Variants of a minibinder against endoribonuclease YbeY

The target is endoribonuclease YbeY from Acidimicrobiales, a member of a bacterial enzyme family involved in ribosomal RNA maturation. The site lies across several β-strands and the helical and loop segments beside them, and it mixes hydrophobic with charged side chains.

Target sequence, which may be one domain of the protein: MNAAGQPKRCSARLYEQYEEVLRVSVANEQTSARIDTERVERLATYVLLREGIARLSELFITFVGIDDMADLNLRHMGYEGPTDVLAFPIDGVTLDEVEQADAPTLLGDVVICASVAAENAQGNLNSYPGHEGSLSDEIDLLVVHGVLHVLGRDHAEEQERIEMQKVERSYLAAFREEQN

Starting minibinder, 66 residues: MTDEEIDKIGEEIFEEHWEKKRKAWVEYLKASGGEPDEKLFEFFKKTHKKLFKKLVEKIKELNKLQ

All structures and effects on binding described here are computed, not measured.

The starting binder meets the site with two helices. Helix 1 sets K21, A24, W25 and Y28 around target I90. Helix 2 runs from target L72 and R75, past F88 and D109, to the strands carrying F60 and A27. Each step alters the template, meaning the best design so far, which is initially the starting sequence.

Step 1, W25Y in helix 1, leaves predicted binding about the same. Like tryptophan, tyrosine rests against target F88 and I90, and it turns a packing contact with target D109 into a hydrogen bond. Binder K21 meanwhile loses its salt bridge to D109 and its contact with I90, so gains and losses may cancel. The template keeps W25.

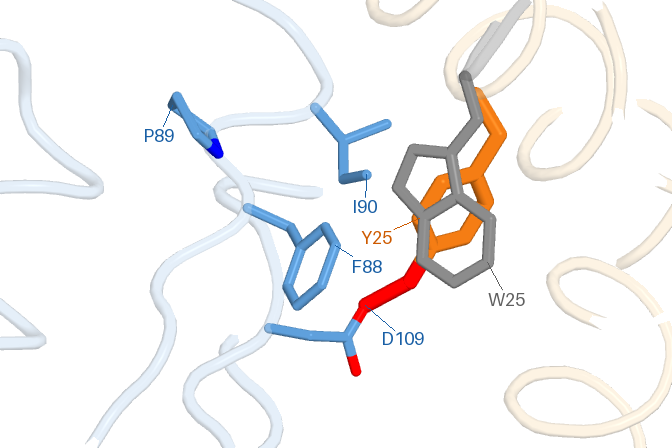
W25Y, with the old side chain in gray, the new one in orange and target F88, P89, I90 and D109 in blue. Throughout, dashed lines are the polar contacts of just the one model drawn; some don't hold up in repeat predictions, and the text doesn't count them.

Step 2, L40I near the start of helix 2, is predicted to improve binding. Leucine contacts only target F88, whereas isoleucine also reaches R75 and H76. Elsewhere, binder Y28, T47 and L51 pick up target I90, E29 and V26, respectively. The two side chains are equal in size, so branching closer to the backbone probably suits the space between F88 and the target helix. I40 enters the template.

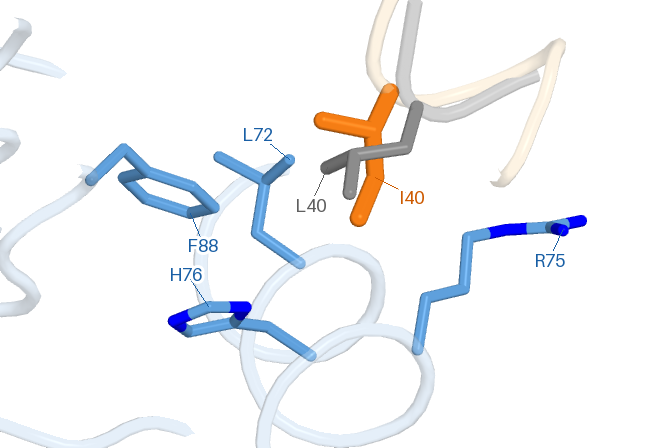
L40I beside target L72, R75, H76 and F88.

In step 3, F44L in helix 2 is predicted to impair binding. The phenylalanine ring spans target F88, D109 and V111, but leucine retains only D109. Although hydrophobic, the smaller side chain appears unable to reach the two nonpolar partners, and F44 stays.

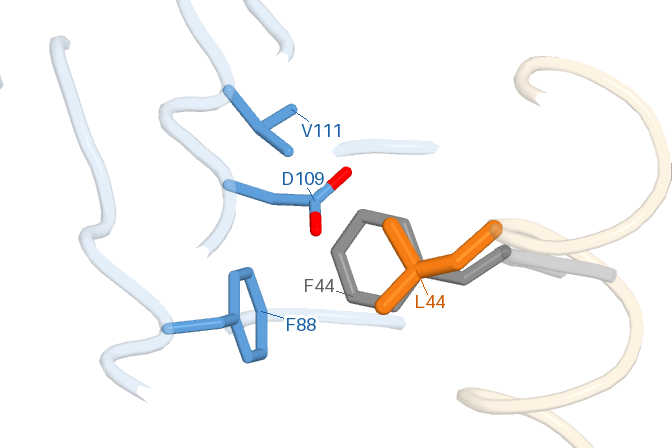
F44L with target F88, D109 and V111.

With I40D in step 4, the modelled interaction gets weaker. Aspartate forms a salt bridge with target R75 but gives up H76 and F88, while binder L55 gains a contact with target Y18. The new ion pair evidently does not repay the lost nonpolar packing and the likely cost of stripping water from a charge. The mutation is dropped.

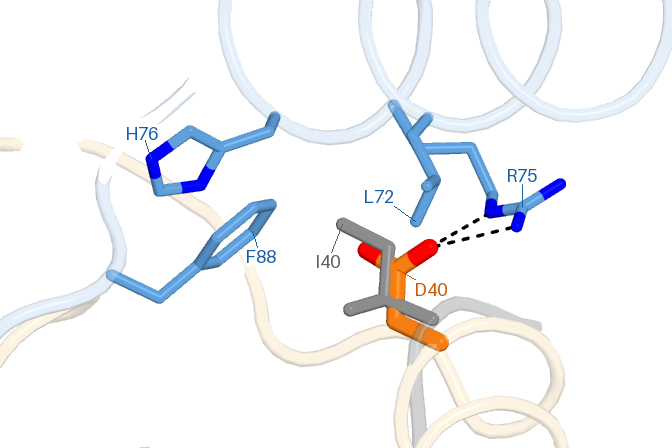
I40D among target L72, R75, H76 and F88.

Step 5, L55V farther along helix 2, makes no appreciable difference to predicted binding. Leucine only grazes target R23, valine lies against target V21 instead, and binder I40 adds target L72. The position seems peripheral enough to accept either aliphatic residue, and the template retains L55.

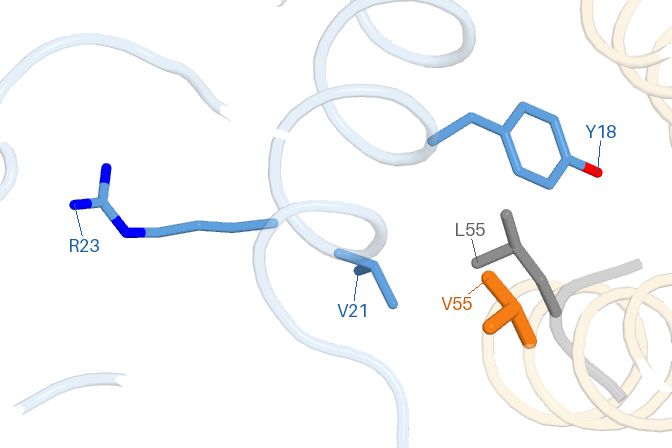
L55V near target Y18, V21 and R23.

Step 6 pairs H17N in helix 1 with F43K in helix 2 and gives a large predicted loss. In the template, H17 hydrogen-bonds to target E58 and touches L106, while F43 covers target V64 and L72. The variant cannot be placed reliably on the target, so its contacts are unknown. Shortening residue 17 or putting a charge against a hydrophobic patch could each be responsible. Neither mutation is kept.

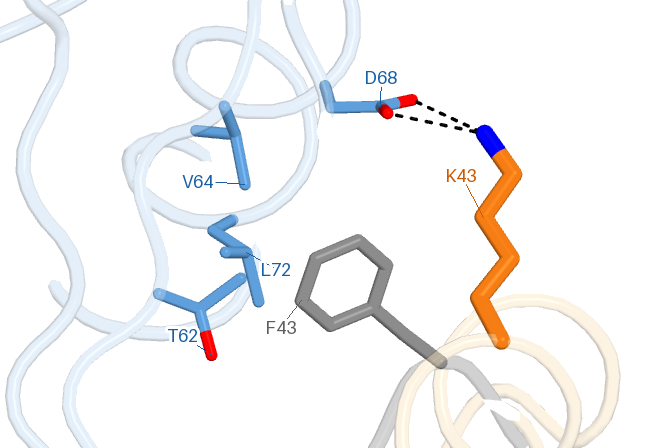
F43K with target T62, V64, D68 and L72.

In step 7, Y28K in helix 1 and T47N in helix 2 are together predicted to diminish binding. Lysine still lies along target P89 and I90, though a flexible chain may cover them less well than a ring. Threonine packs against target E29, whereas asparagine only brushes E29 and T62. The two effects cannot be separated, and the template is unchanged.

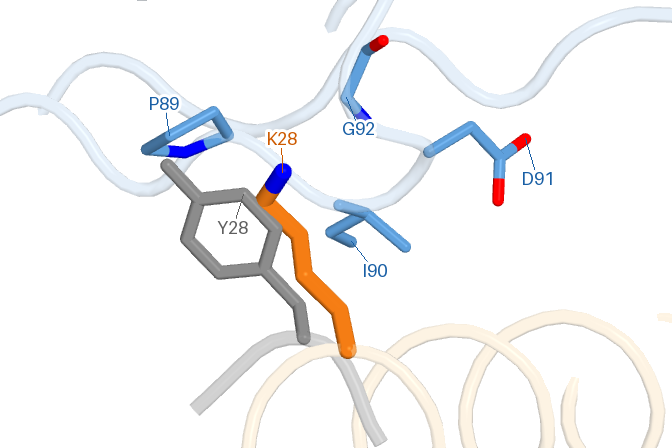
Y28K beside target P89, I90, D91 and G92.

Step 8, W25L, weakens the modelled interaction. Tryptophan covers target F88 and I90, but leucine makes only glancing contact with I90. Binder I40 also loses target H76 and F88, and binder H17 loses its hydrogen bond to E58, although binder H48 gains L106. The large ring may therefore help seat both helices, and it is retained.

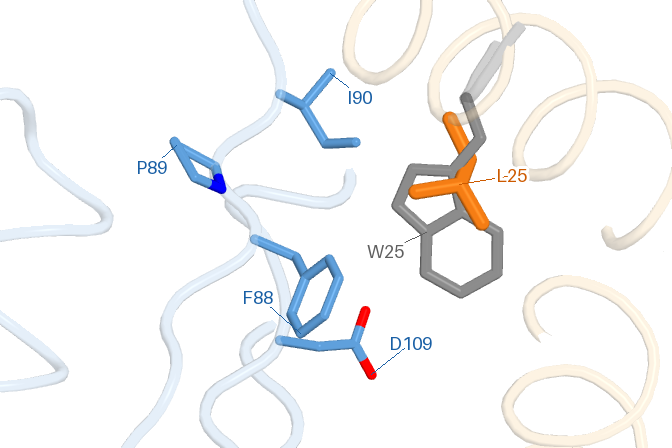
W25L with target F88, P89, I90 and D109.

In step 9, I40E is predicted to impair binding severely. No dependable bound arrangement emerges to compare with the packing of isoleucine against target R75, H76 and F88. Taken with I40D, the result suggests that this spot disfavors an acidic side chain despite the nearby arginine. I40 remains.

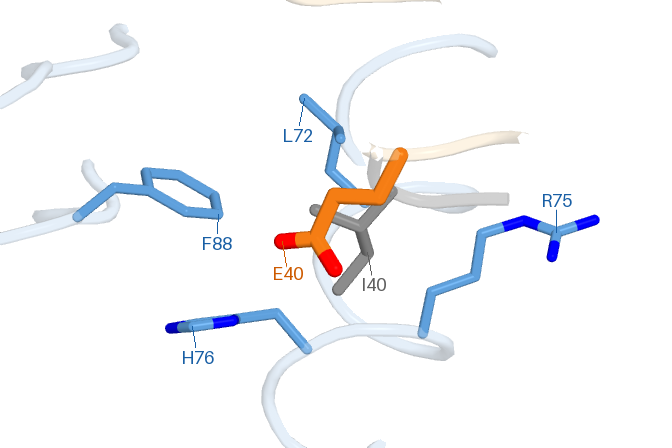
I40E with target L72, R75, H76 and F88.

Step 10 combines A24I in helix 1 with F44N, and the predicted loss is large. In the template, A24 just skims target I90 and D91, and F44 sits against target F88, D109 and V111. The variant's placement is too uncertain to give contacts. Trading the ring for a small polar group is a plausible cause, given F44L, but added bulk at position 24 may contribute. Both mutations are discarded.

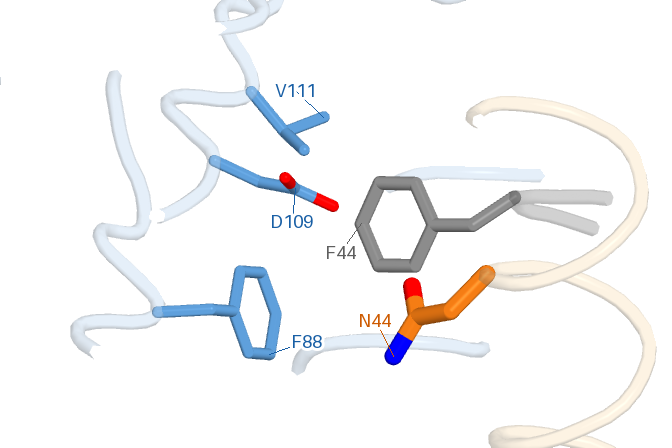
F44N near target F88, D109 and V111.

Step 11, L51V in helix 2, is predicted to boost binding. Valine keeps target A27 and F60 while releasing S25 and V26, and binder I40 gains target L72. The reduced contact at position 51 does not itself explain the gain, though a shorter side chain may let the helix settle more comfortably on the strands. V51 joins I40 in the template.

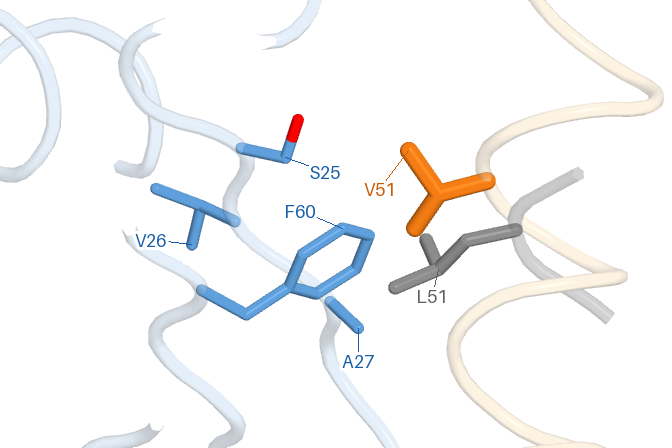
L51V against target S25, V26, A27 and F60.

With F44Y in step 12, the modelled interaction gets much weaker. The variant has no trustworthy pose, although it differs only by a hydroxyl group. The space that phenylalanine occupies among target F88, D109 and V111 may be too tight or too nonpolar for that addition. The template keeps F44.

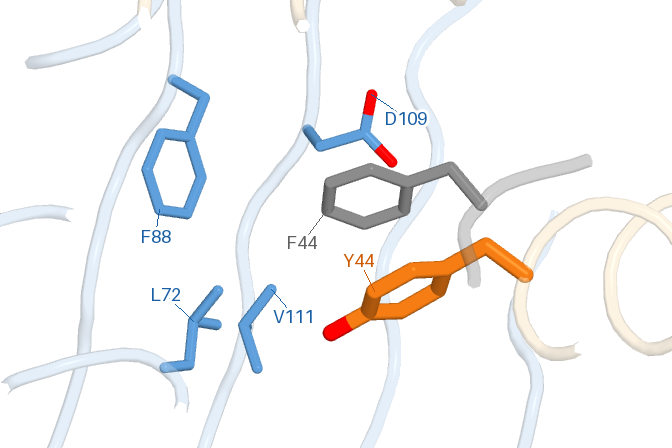
F44Y among target L72, F88, D109 and V111.

Step 13, F44V, is predicted to diminish binding sharply. Like leucine, valine holds target D109 but loses F88 and V111, and here the hydrogen bond from binder H17 to target E58 also disappears. The substitutions at position 44 together point to a close fit for an unsubstituted aromatic ring, which stays in place.

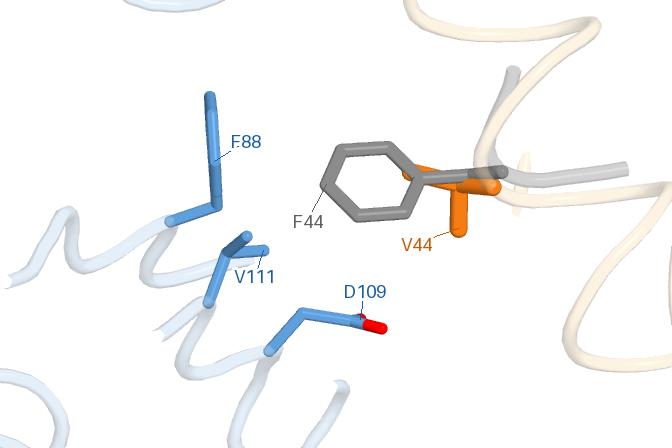
F44V with target F88, D109 and V111.

In step 14, K21W in helix 1 leaves the modelled interaction essentially unchanged. Lysine forms salt bridges with target E58 and D109 and lies against I90 and L106. Tryptophan contacts L106 and D109 and hydrogen-bonds to the latter. Elsewhere, binder I9 and H17 gain target L14 and F60, binder V51 exchanges A27 for S25, and binder I40 loses L72. These trades apparently balance, and K21 is retained.

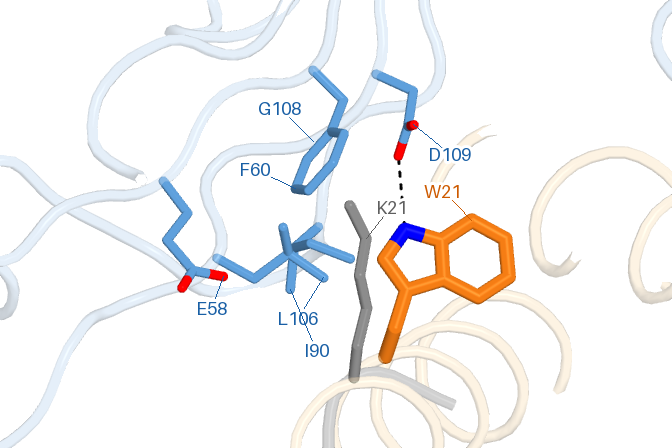
K21W with target E58, F60, I90, L106 and D109.

Step 15, W25F, brings a large predicted loss. Phenylalanine preserves the packing against target F88 and I90, and binder Y28 and F43 gain target D91 and T62. However, binder H17 loses its hydrogen bond to E58, and binder K21 loses I90 and its salt bridge to D109. W25Y has the same effect on K21 but supplies its own hydrogen bond to D109, so a polar group on the ring may matter. The contacts do not explain why the loss exceeds that of W25L on the earlier template. W25 stays.

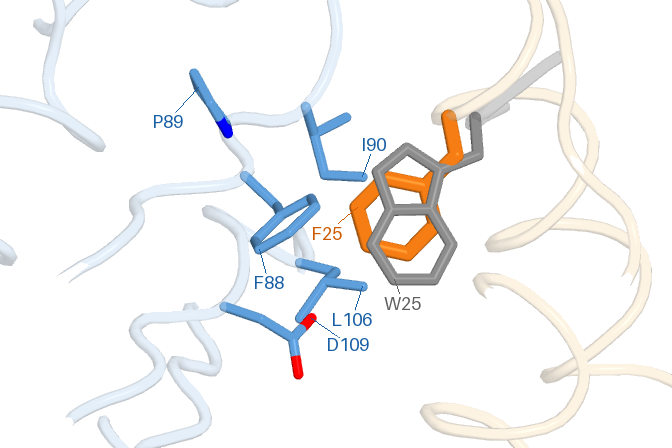
W25F beside target F88, P89, I90, L106 and D109.

Step 16 joins K21F with K39D, at the start of helix 2, and is predicted to impair binding greatly. F21 touches target I90, L106 and D109 but cannot replace the salt bridges to E58 and D109. D39 adds a salt bridge to target R75, while binder D37 stops packing against that arginine. Binder I9, H17 and V51 gain the same contacts as in step 14. Unlike tryptophan, phenylalanine offers D109 no hydrogen bond, which could explain the loss, but K39D cannot be excluded. Neither is carried forward.

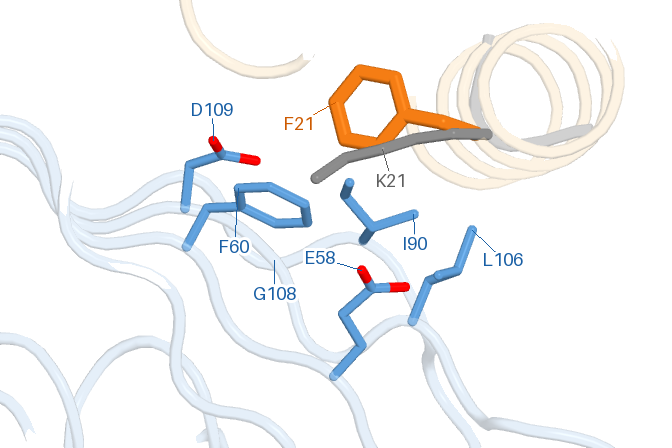
K21F with target E58, F60, I90, L106 and D109.

In step 17, H17W in helix 1 and K50H in helix 2 yield a predicted gain. W17 preserves the hydrogen bond to target E58 and rests against F60 in place of Y18. H50 stays against target E29, with a hydrogen bond replacing the salt bridge. Both rings combine packing surface with a polar partner for a glutamate, and either or both may account for the gain. The template takes both mutations.

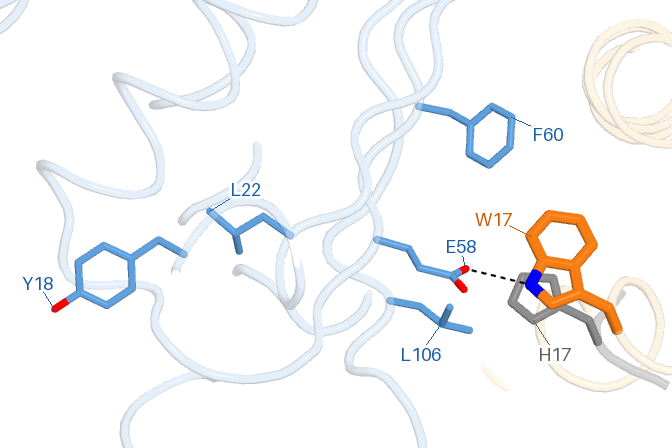
H17W near target Y18, L22, E58, F60 and L106.

Step 18, H50Y, is predicted to diminish binding. Histidine both packs against and hydrogen-bonds to target E29, whereas tyrosine hardly meets it. The longer side chain probably puts its polar group out of register with the carboxylate, and H50 is kept.

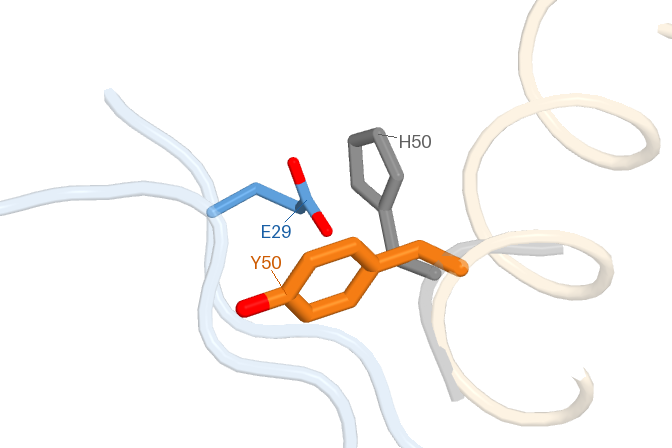
H50Y beside target E29.

The best design of the series carries H17W, L40I, K50H and L51V. It is predicted to bind far better than the starting design, and its interface is modelled with confidence.

Final sequence: MTDEEIDKIGEEIFEEWWEKKRKAWVEYLKASGGEPDEKIFEFFKKTHKHVFKKLVEKIKELNKLQ

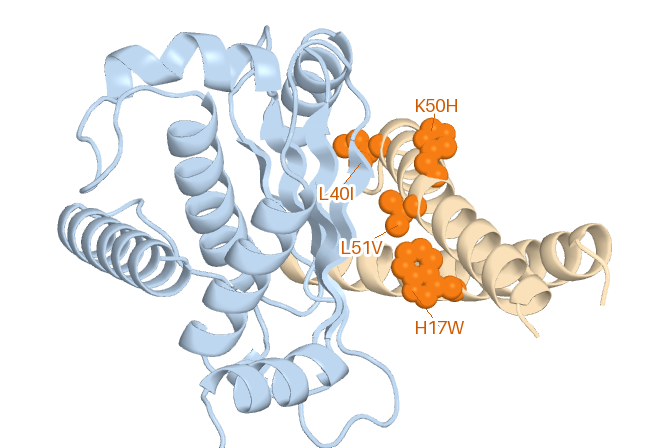
The final complex, with the target in pale blue, the binder in pale orange and side chains that differ from the start as orange spheres.

Against this target, the predictions favor a closely fitted hydrophobic core around target F88. Binder position 44 is best served by phenylalanine, which also reaches target V111, and position 40 by isoleucine, which links F88 to target L72, R75 and H76. Position 25 favors an aromatic ring bearing a hydrogen-bond donor, tryptophan or tyrosine, over target F88 and I90. At position 51, compact valine is preferred to leucine against target A27 and F60. Binder Y28, F43 and T47 extend the packing, although they are varied only in paired mutations, and position 55 accepts leucine or valine.

Around this core, the predictions favor polar partners for the target's acidic residues: lysine or tryptophan at binder position 21 for D109, and the combination of W17 for E58 and H50 for E29. Binder H48 and D37 also pair with target D109 and R75, but neither is varied. The changes to avoid on this evidence are acidic residues at 40, smaller or hydroxylated side chains at 44, leucine or phenylalanine at 25, and tyrosine at 50. Neither variant that adds a salt bridge to target R75 is predicted to bind better, so charge pairing there appears to be no substitute for the contacts given up.